The target was NADPH-dependent 7-cyano-7-deazaguanine reductase, or possibly one domain of it.

Target sequence: MPNTDVSSLSMLGQQTETAQSPEEAVLEKVPSNHAGTDYVVRFTAPEFTSLCPMTGQPDFAHIVIDYIPGEWLVESKSLKLFLHSFRNHGAFHEDCSIYIAKRIVELLDPRWLRIGAYWYPRGGIPIDVFWQTGKPPEGVWLPEQGVATYRGRG

Starting nanobody, numbered sequentially along the chain: DVQLVESGGGSVQAGGSLRLSCAASGRRINKYIMAWFRQAPGKEREFVVAIRVIFESTSYADSVKGRFTISVDNAKDTVYLQMNSLKPEDTAVYYCAAKLADRSSTDNRIYWGLGTQVTVSS

Folding the sequences together gives this model.
Amino acid sequence: MPNTDVSSLSMLGQQTETAQSPEEAVLEKVPSNHAGTDYVVRFTAPEFTSLCPMTGQPDFAHIVIDYIPGEWLVESKSLKLFLHSFRNHGAFHEDCSIYIAKRIVELLDPRWLRIGAYWYPRGGIPIDVFWQTGKPPEGVWLPEQGVATYRGRG
Amino acid sequence: DVQLVESGGGSVQAGGSLRLSCAASGRRINKYIMAWFRQAPGKEREFVVAIRVIFESTSYADSVKGRFTISVDNAKDTVYLQMNSLKPEDTAVYYCAAKLADRSSTDNRIYWGLGTQVTVSS
């Protein structure tokens, strides 16, 4: 085989502890027992933390992910560790939110997925990031994410 | 378990353009890092470009930056390589390659196509 590295990110480090970066983190999947049923699985990370790439200060978000499984569910411990790996990772709010969603889509190939990332401002403009893979299947009850609009102090 | 078929090779004069296609079957390409490699006669196979499909993030060999562009058509599970400003040193068999992006998979193999010939005459 020629010495060609198609995915250097996937070949480094087997992690048995907390990963130091999102690229090092391994997300895991488990089989769905209900692959033919359209239902929504929701993850909520109300205290998600990353770093501002310009200042190095922590940024905080409330993240809600909804997905309709295909063959796979995300394994919850690996998801927790994956989200934790962002604590020392500098990225803009939009990039971070989209990266999280796309890593999960890449792993699971779900029938549908959306993310709502509700960032707490650090004295600036509040930023919410919303993305979805497409229209949800018809006939699926999709609960509101229920995150209040940030209004500053008070 | 992904099969790759390249097409679009041929002969062209220096300065010309070609577009290669790599059609994938068996699996959706959004699970993969897709790449092009090339091998000139008597030389080792060398990296040309890769794309992590779901992120559309790309990495190009220095020798092709600014001249070659990788793109994807997710609906057709097909990857393209647009080759512009071709030089005689671009003459090679071009191979499409795929590797699962999922790091938790035990399948770390690189899947290869059979290749398509590109000949650039001066």

All structures and outcomes here are a model's predictions, and none was measured.

## Step 1: A101G

A101G, in the binder's CDR3, was favored by the calculation and became the parent. The starting design had no reliable placement on the target, whereas the variant settled with G101 just grazing the target's helical E106. Removing the methyl group may have made room beside that helix or let the loop bend more freely.

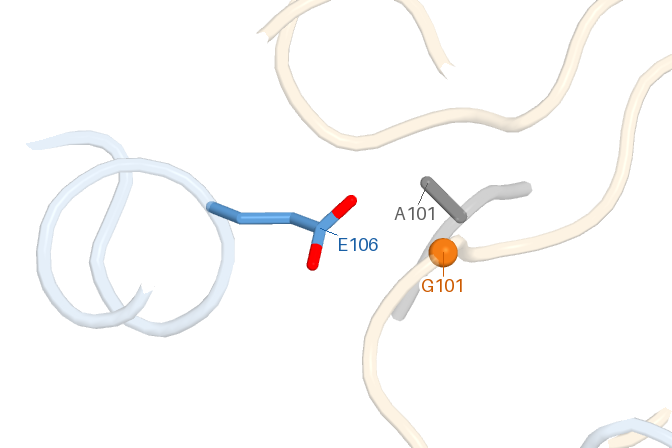
A101G beside target E106, with the old side chain in gray, the new one in orange and target residues in blue. Only one of the repeated predictions is pictured each time, with dashes for its possible hydrogen bonds; the text follows the consensus of the predictions, so the two can differ.

## Step 2: D102K

The calculation strongly disfavored D102K in CDR3, and the parent stood. The binder's D102 had rested against target L107; with lysine there, the model could no longer place the binder with confidence. A longer, positive side chain may have been a poor match for a region containing the target's K29 and R103.

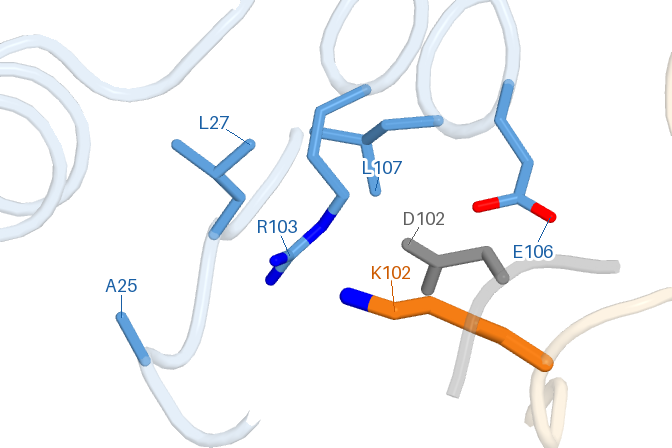
D102K with target A25, L27, R103, E106 and L107.

## Step 3: R52N/R103K

R52N/R103K was also strongly disfavored and was dropped. In the parent, the binder's R52 in CDR2 formed a salt bridge with target E106, despite lying near the target's positive R103. The binder's own R103, in CDR3, lay against target Q15 and hydrogen-bonded to the backbone of target E23. The variant had no dependable pose. Asparagine cannot form a salt bridge, and lysine lacks arginine's broad hydrogen-bonding group, so either edit could have been responsible.

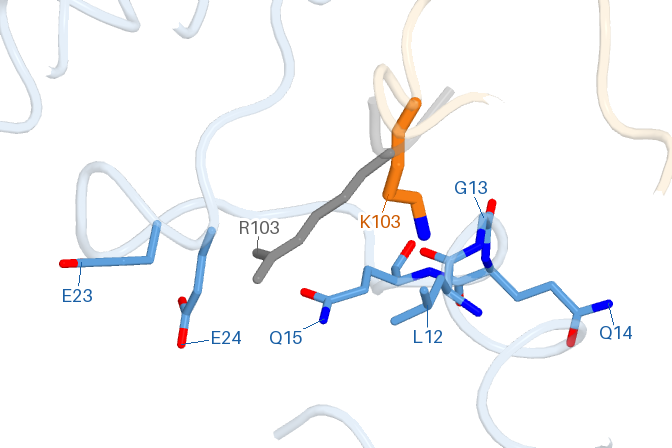
R103K, with the variant laid onto the parent's pose, near target L12, G13, Q14, Q15, E23 and E24.

## Step 4: K31Q

K31Q in CDR1 was strongly favored and was carried forward. The binder's lysine had sat near target K29, one positive charge beside another. Glutamine instead hydrogen-bonded to the backbone of target E106 and leaned on D109, near the end of that helix. The binder shifted, and its I54 lost a backbone hydrogen bond to target K102. Trading a likely repulsion for a neutral hydrogen-bonding group apparently outweighed that loss.

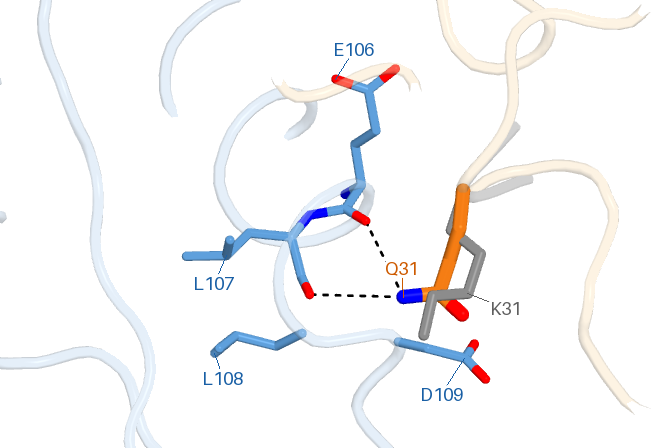
K31Q with target E106, L107, L108 and D109.

## Step 5: T106G

The calculation was indifferent to T106G in CDR3, so the parent was kept. Neither threonine nor glycine at this binder position made lasting contact with the target. The pose moved and brought the binder's I33 and K99 against target L9, but with no net benefit.

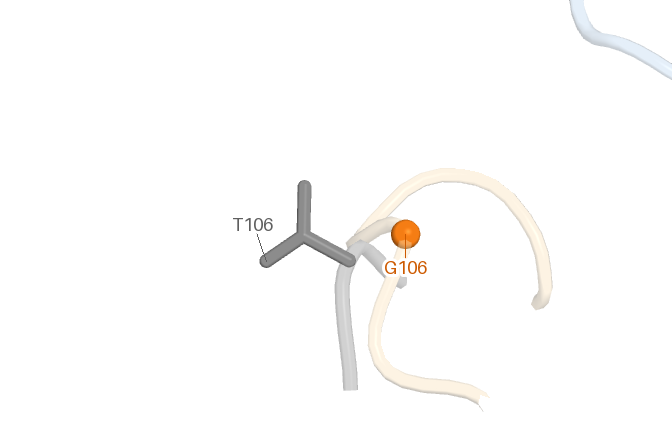
T106G, with the old binder laid onto the new pose and no target residue close enough to draw.

## Step 6: N30W/L100R

N30W/L100R was favored by the calculation and supplied the next parent. In CDR1, N30 had only brushed target V105, E106 and D109. Tryptophan lay against V105 and T133 and hydrogen-bonded to D109, a role suited to a broad ring bearing a donor. In CDR3, L100 had made no lasting contact, while arginine reached the backbone of target L107 with a hydrogen bond, though it came close to the positive K29.

The pose shifted, and the bond between the binder's I54 backbone and target K102 returned. Both edits added contacts, and this step could not divide the credit.

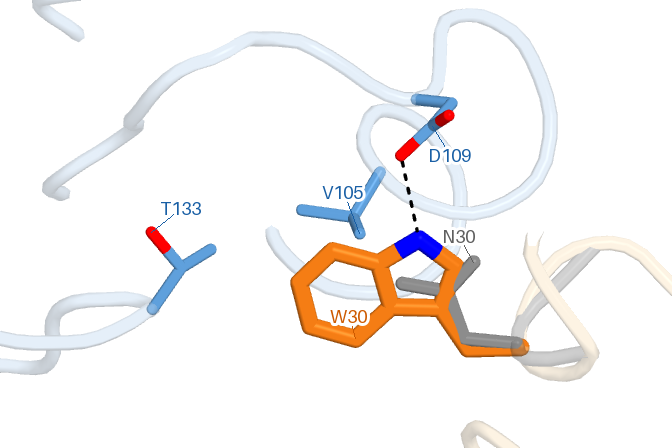
N30W, with the old binder laid onto the new pose, beside target V105, D109 and T133.

## Step 7: T106G/N108K

The calculation favored T106G/N108K, and both CDR3 edits were retained. Neither position touched the target steadily before or after. Nearby, however, the binder's S105 gained hydrogen bonds to target E28 through both backbone and side chain, suggesting an indirect effect on the loop's shape. T106G alone had been neutral on an earlier parent, but N108K was never tried alone, so the gain could only be assigned to the pair.

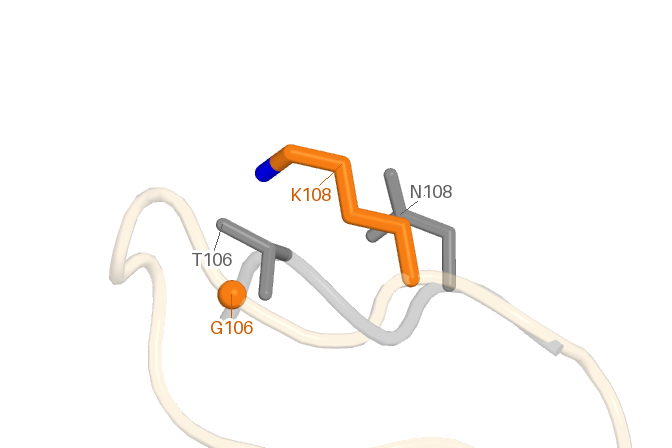
N108K and T106G, with no target residue close enough to draw.

## Step 8: F55I

F55I in CDR2 was heavily disfavored and was discarded. The binder's phenylalanine had nestled against Y99, K102 and R103 on the target helix, and isoleucine left the binder without a convincing placement. A flat aromatic ring probably fitted the tyrosine and the long basic side chains in a way that a shorter, branched group could not, hydrophobic though it was.

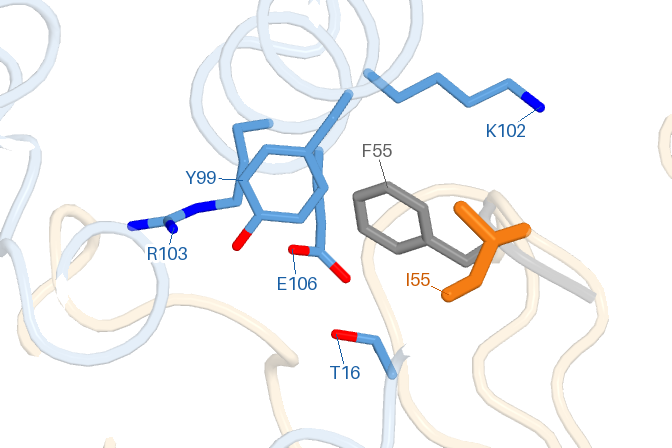
F55I, with the variant laid onto the parent's pose, near target T16, Y99, K102, R103 and E106.

## Step 9: W30K/S57K

W30K/S57K was neither favored nor disfavored, and the parent stayed. The binder's K30 kept contact with target V105, gave up T133, and replaced tryptophan's hydrogen bond to D109 with a salt bridge. Position 57 in CDR2 stayed clear of the target with either residue.

As the pose shifted, the binder's D102 and R103 gained hydrogen bonds through their backbones, to target E106 and the backbone of target L27 respectively. Meanwhile the binder's R27 lost its salt bridge to target E71, and its R28 left target D109. These exchanges seemed to balance.

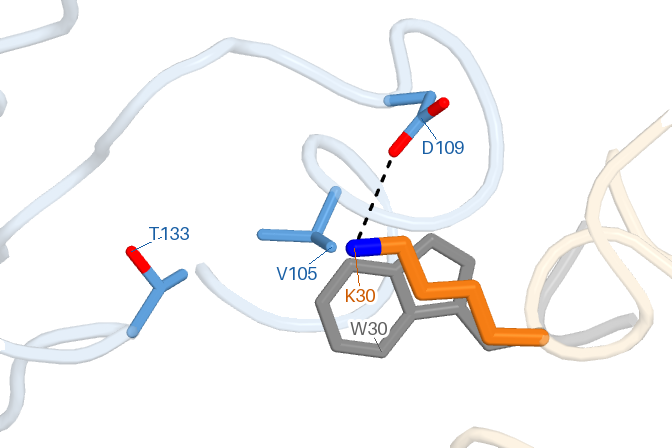
W30K with target V105, D109 and T133.

## Step 10: G101L/I110Y

The calculation strongly disfavored G101L/I110Y, and neither edit was kept. The binder's L101 still only grazed target E106, while Y110 lost the hydrophobic contact that isoleucine had made with target V6. The binder's D102 gained a salt bridge to target K29 but left L107. Also lost were the bond from binder R100 to the target's L107 backbone and the bond from the binder's S105 backbone to target E28. Either larger side chain could have disturbed CDR3.

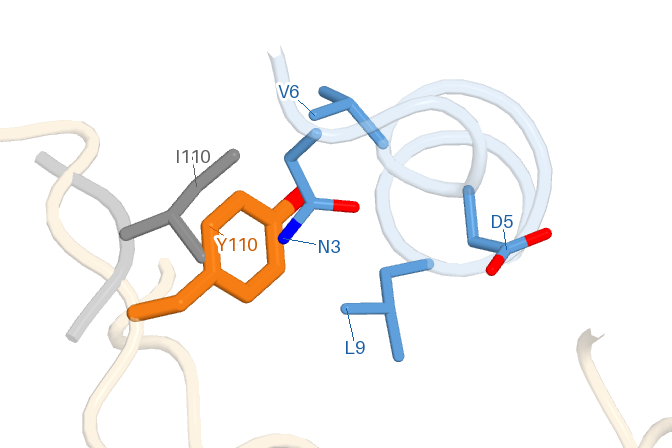
I110Y with target N3, D5, V6 and L9.

## Step 11: S57E/G101A

S57E/G101A was disfavored, leaving the parent in place. The binder's E57, like serine, had no stable contact. Restored A101 pressed more closely on target E106, and binder S104 gained a hydrogen bond to the target's L27 backbone. Yet binder R100 lost its bond to target L107, and binder S105 let go of target E28. A methyl group displacing the loop would fit step 1, although a contribution from S57E could not be excluded.

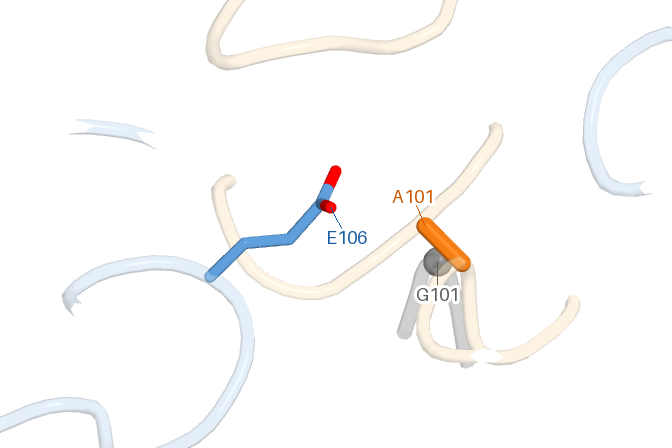
G101A beside target E106.

## Step 12: M34V

M34V in CDR1 made no appreciable difference to the calculation and was not adopted. The pose shifted, but neither residue engaged the target steadily. This position usually points into a nanobody's core, where the smaller hydrophobic group seemed tolerable.

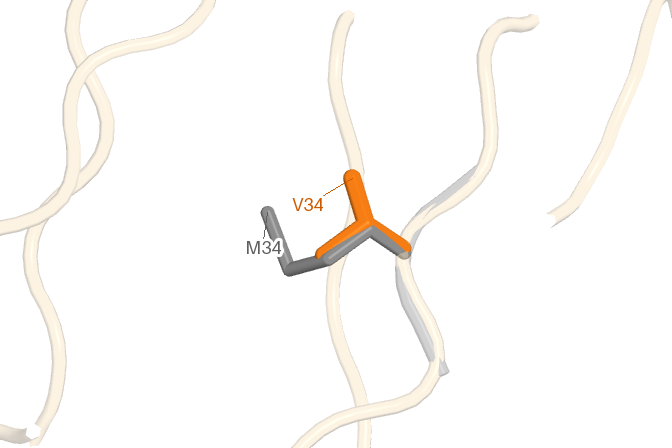
M34V, with no target residue close enough to draw.

## Step 13: Q31R/G101A

Q31R/G101A was strongly disfavored by the calculation and was set aside. The binder's Q31 had hydrogen-bonded to the backbone of target E106 and L107. Arginine gave up those bonds, kept contact with D109 and added a salt bridge to it, but put positive charge back near target K29. The pose moved, and as in step 11, binder A101 pressed on target E106, binder S104 bonded to the L27 backbone and binder S105 lost E28. The larger setback here suggested that Q31R added a cost, consistent with lysine's poor showing at that position.

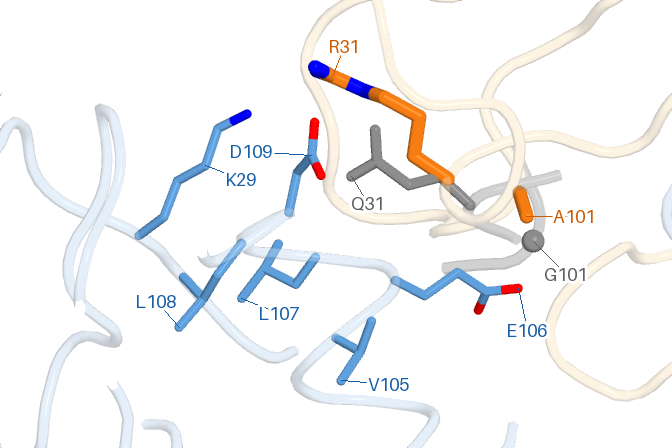
Q31R and G101A with target K29, V105, E106, L107, L108 and D109.

## Step 14: S59R/S104R

The calculation disfavored S59R/S104R, so the parent remained. In CDR2, S59 had just reached target L12, while arginine lay along target S8 and M11. In CDR3, S104 had lightly touched target V26, L27, E28 and L107, but arginine skimmed only V26. The binder's neighboring S105 lost its backbone bond to target E28. The bulkier residue may have fitted poorly against this target loop, though the edits were not separated.

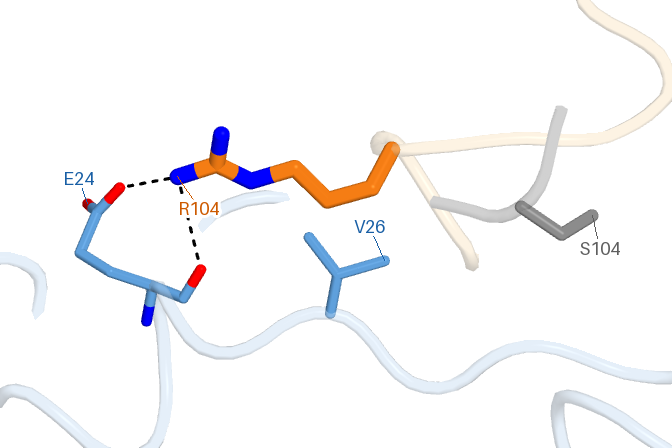
S104R, with the old binder laid onto the new pose, near target E24 and V26.

## Step 15: R100P

R100P in CDR3 was disfavored and was not carried forward. Proline removed the positive charge near target K29, but also the hydrogen bond to the target's L107 backbone, and made no lasting contact itself. Binder S104 gained a bond to the target's L27 backbone, but binder S105 lost target E28, and binder D102 came near the like-charged target E106. Arginine's bond appeared worth its awkward neighbor, although proline's rigidity may also have distorted the loop.

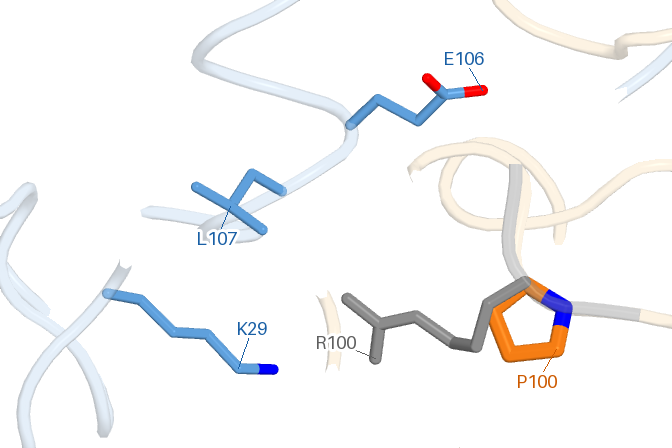
R100P with target K29, E106 and L107.

## Step 16: V53A

The calculation rated V53A in CDR2 about level with the parent, which was kept. The pose shifted, but neither valine nor alanine held a target contact, in keeping with the negligible effect.

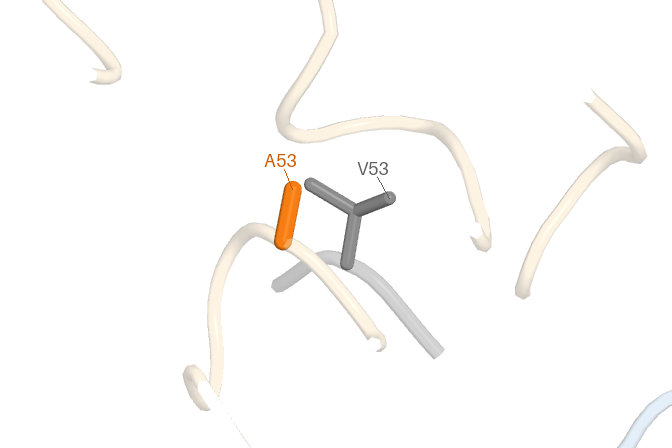
V53A, with no target residue close enough to draw.

## The resulting design

The best design came from step 7 and carried N30W/K31Q/L100R/A101G/T106G/N108K. It was strongly favored over the start and had a confidently predicted interface.

Final sequence: DVQLVESGGGSVQAGGSLRLSCAASGRRIWQYIMAWFRQAPGKEREFVVAIRVIFESTSYADSVKGRFTISVDNAKDTVYLQMNSLKPEDTAVYYCAAKRGDRSSGDKRIYWGLGTQVTVSS

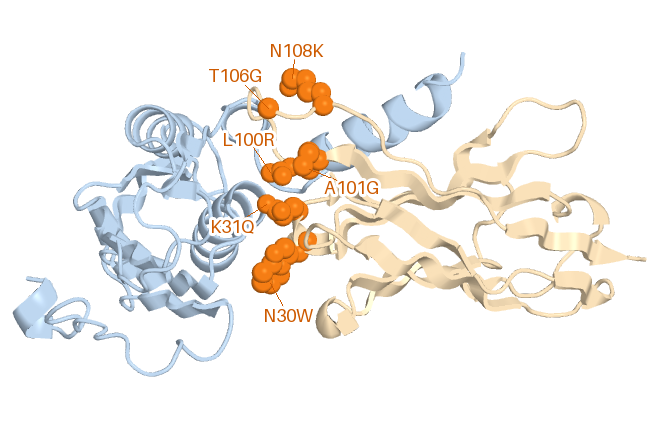
The whole final complex, with the target in pale blue, the binder in pale orange and side chains that differ from the start as orange spheres.

## What the predictions favored

The interface centered on the target helix from Y99 to L108 and the adjoining D109. The predictions favored an aromatic ring at binder position 55 against that helix, and a neutral hydrogen-bond donor at 31 for the backbone at its end. Position 30 accepted tryptophan or lysine, both spanning target V105 and D109. Binder I54 also lay along the helix, and binder R52 formed salt bridges with target E23 and E106. At the edges, binder R27 paired with target E71, while I33 and I110 supplied hydrophobic contact with target L9 and V6.

In the binder's CDR3, the preferred arrangement had glycine at 101, R100 and D102 at target L107, R103 at the target's E23 backbone, and serines at 104 and 105 beside the target's V26–E28 loop. Among disfavored variants that kept a pose, loss of the bond between the S105 backbone and target E28 was a constant, marking it as worth preserving.

The predictions argued against positive charge at binder position 31, lysine at 102, proline at 100, isoleucine at 55, any tested side chain at 101, and replacing R52 and R103 together. Extra bulk at 104 and 110 was suspect, though tested only in pairs, and trimming 34 or 53 offered nothing. A new salt bridge did not rescue variants that lost hydrogen bonds to the target's L107 backbone.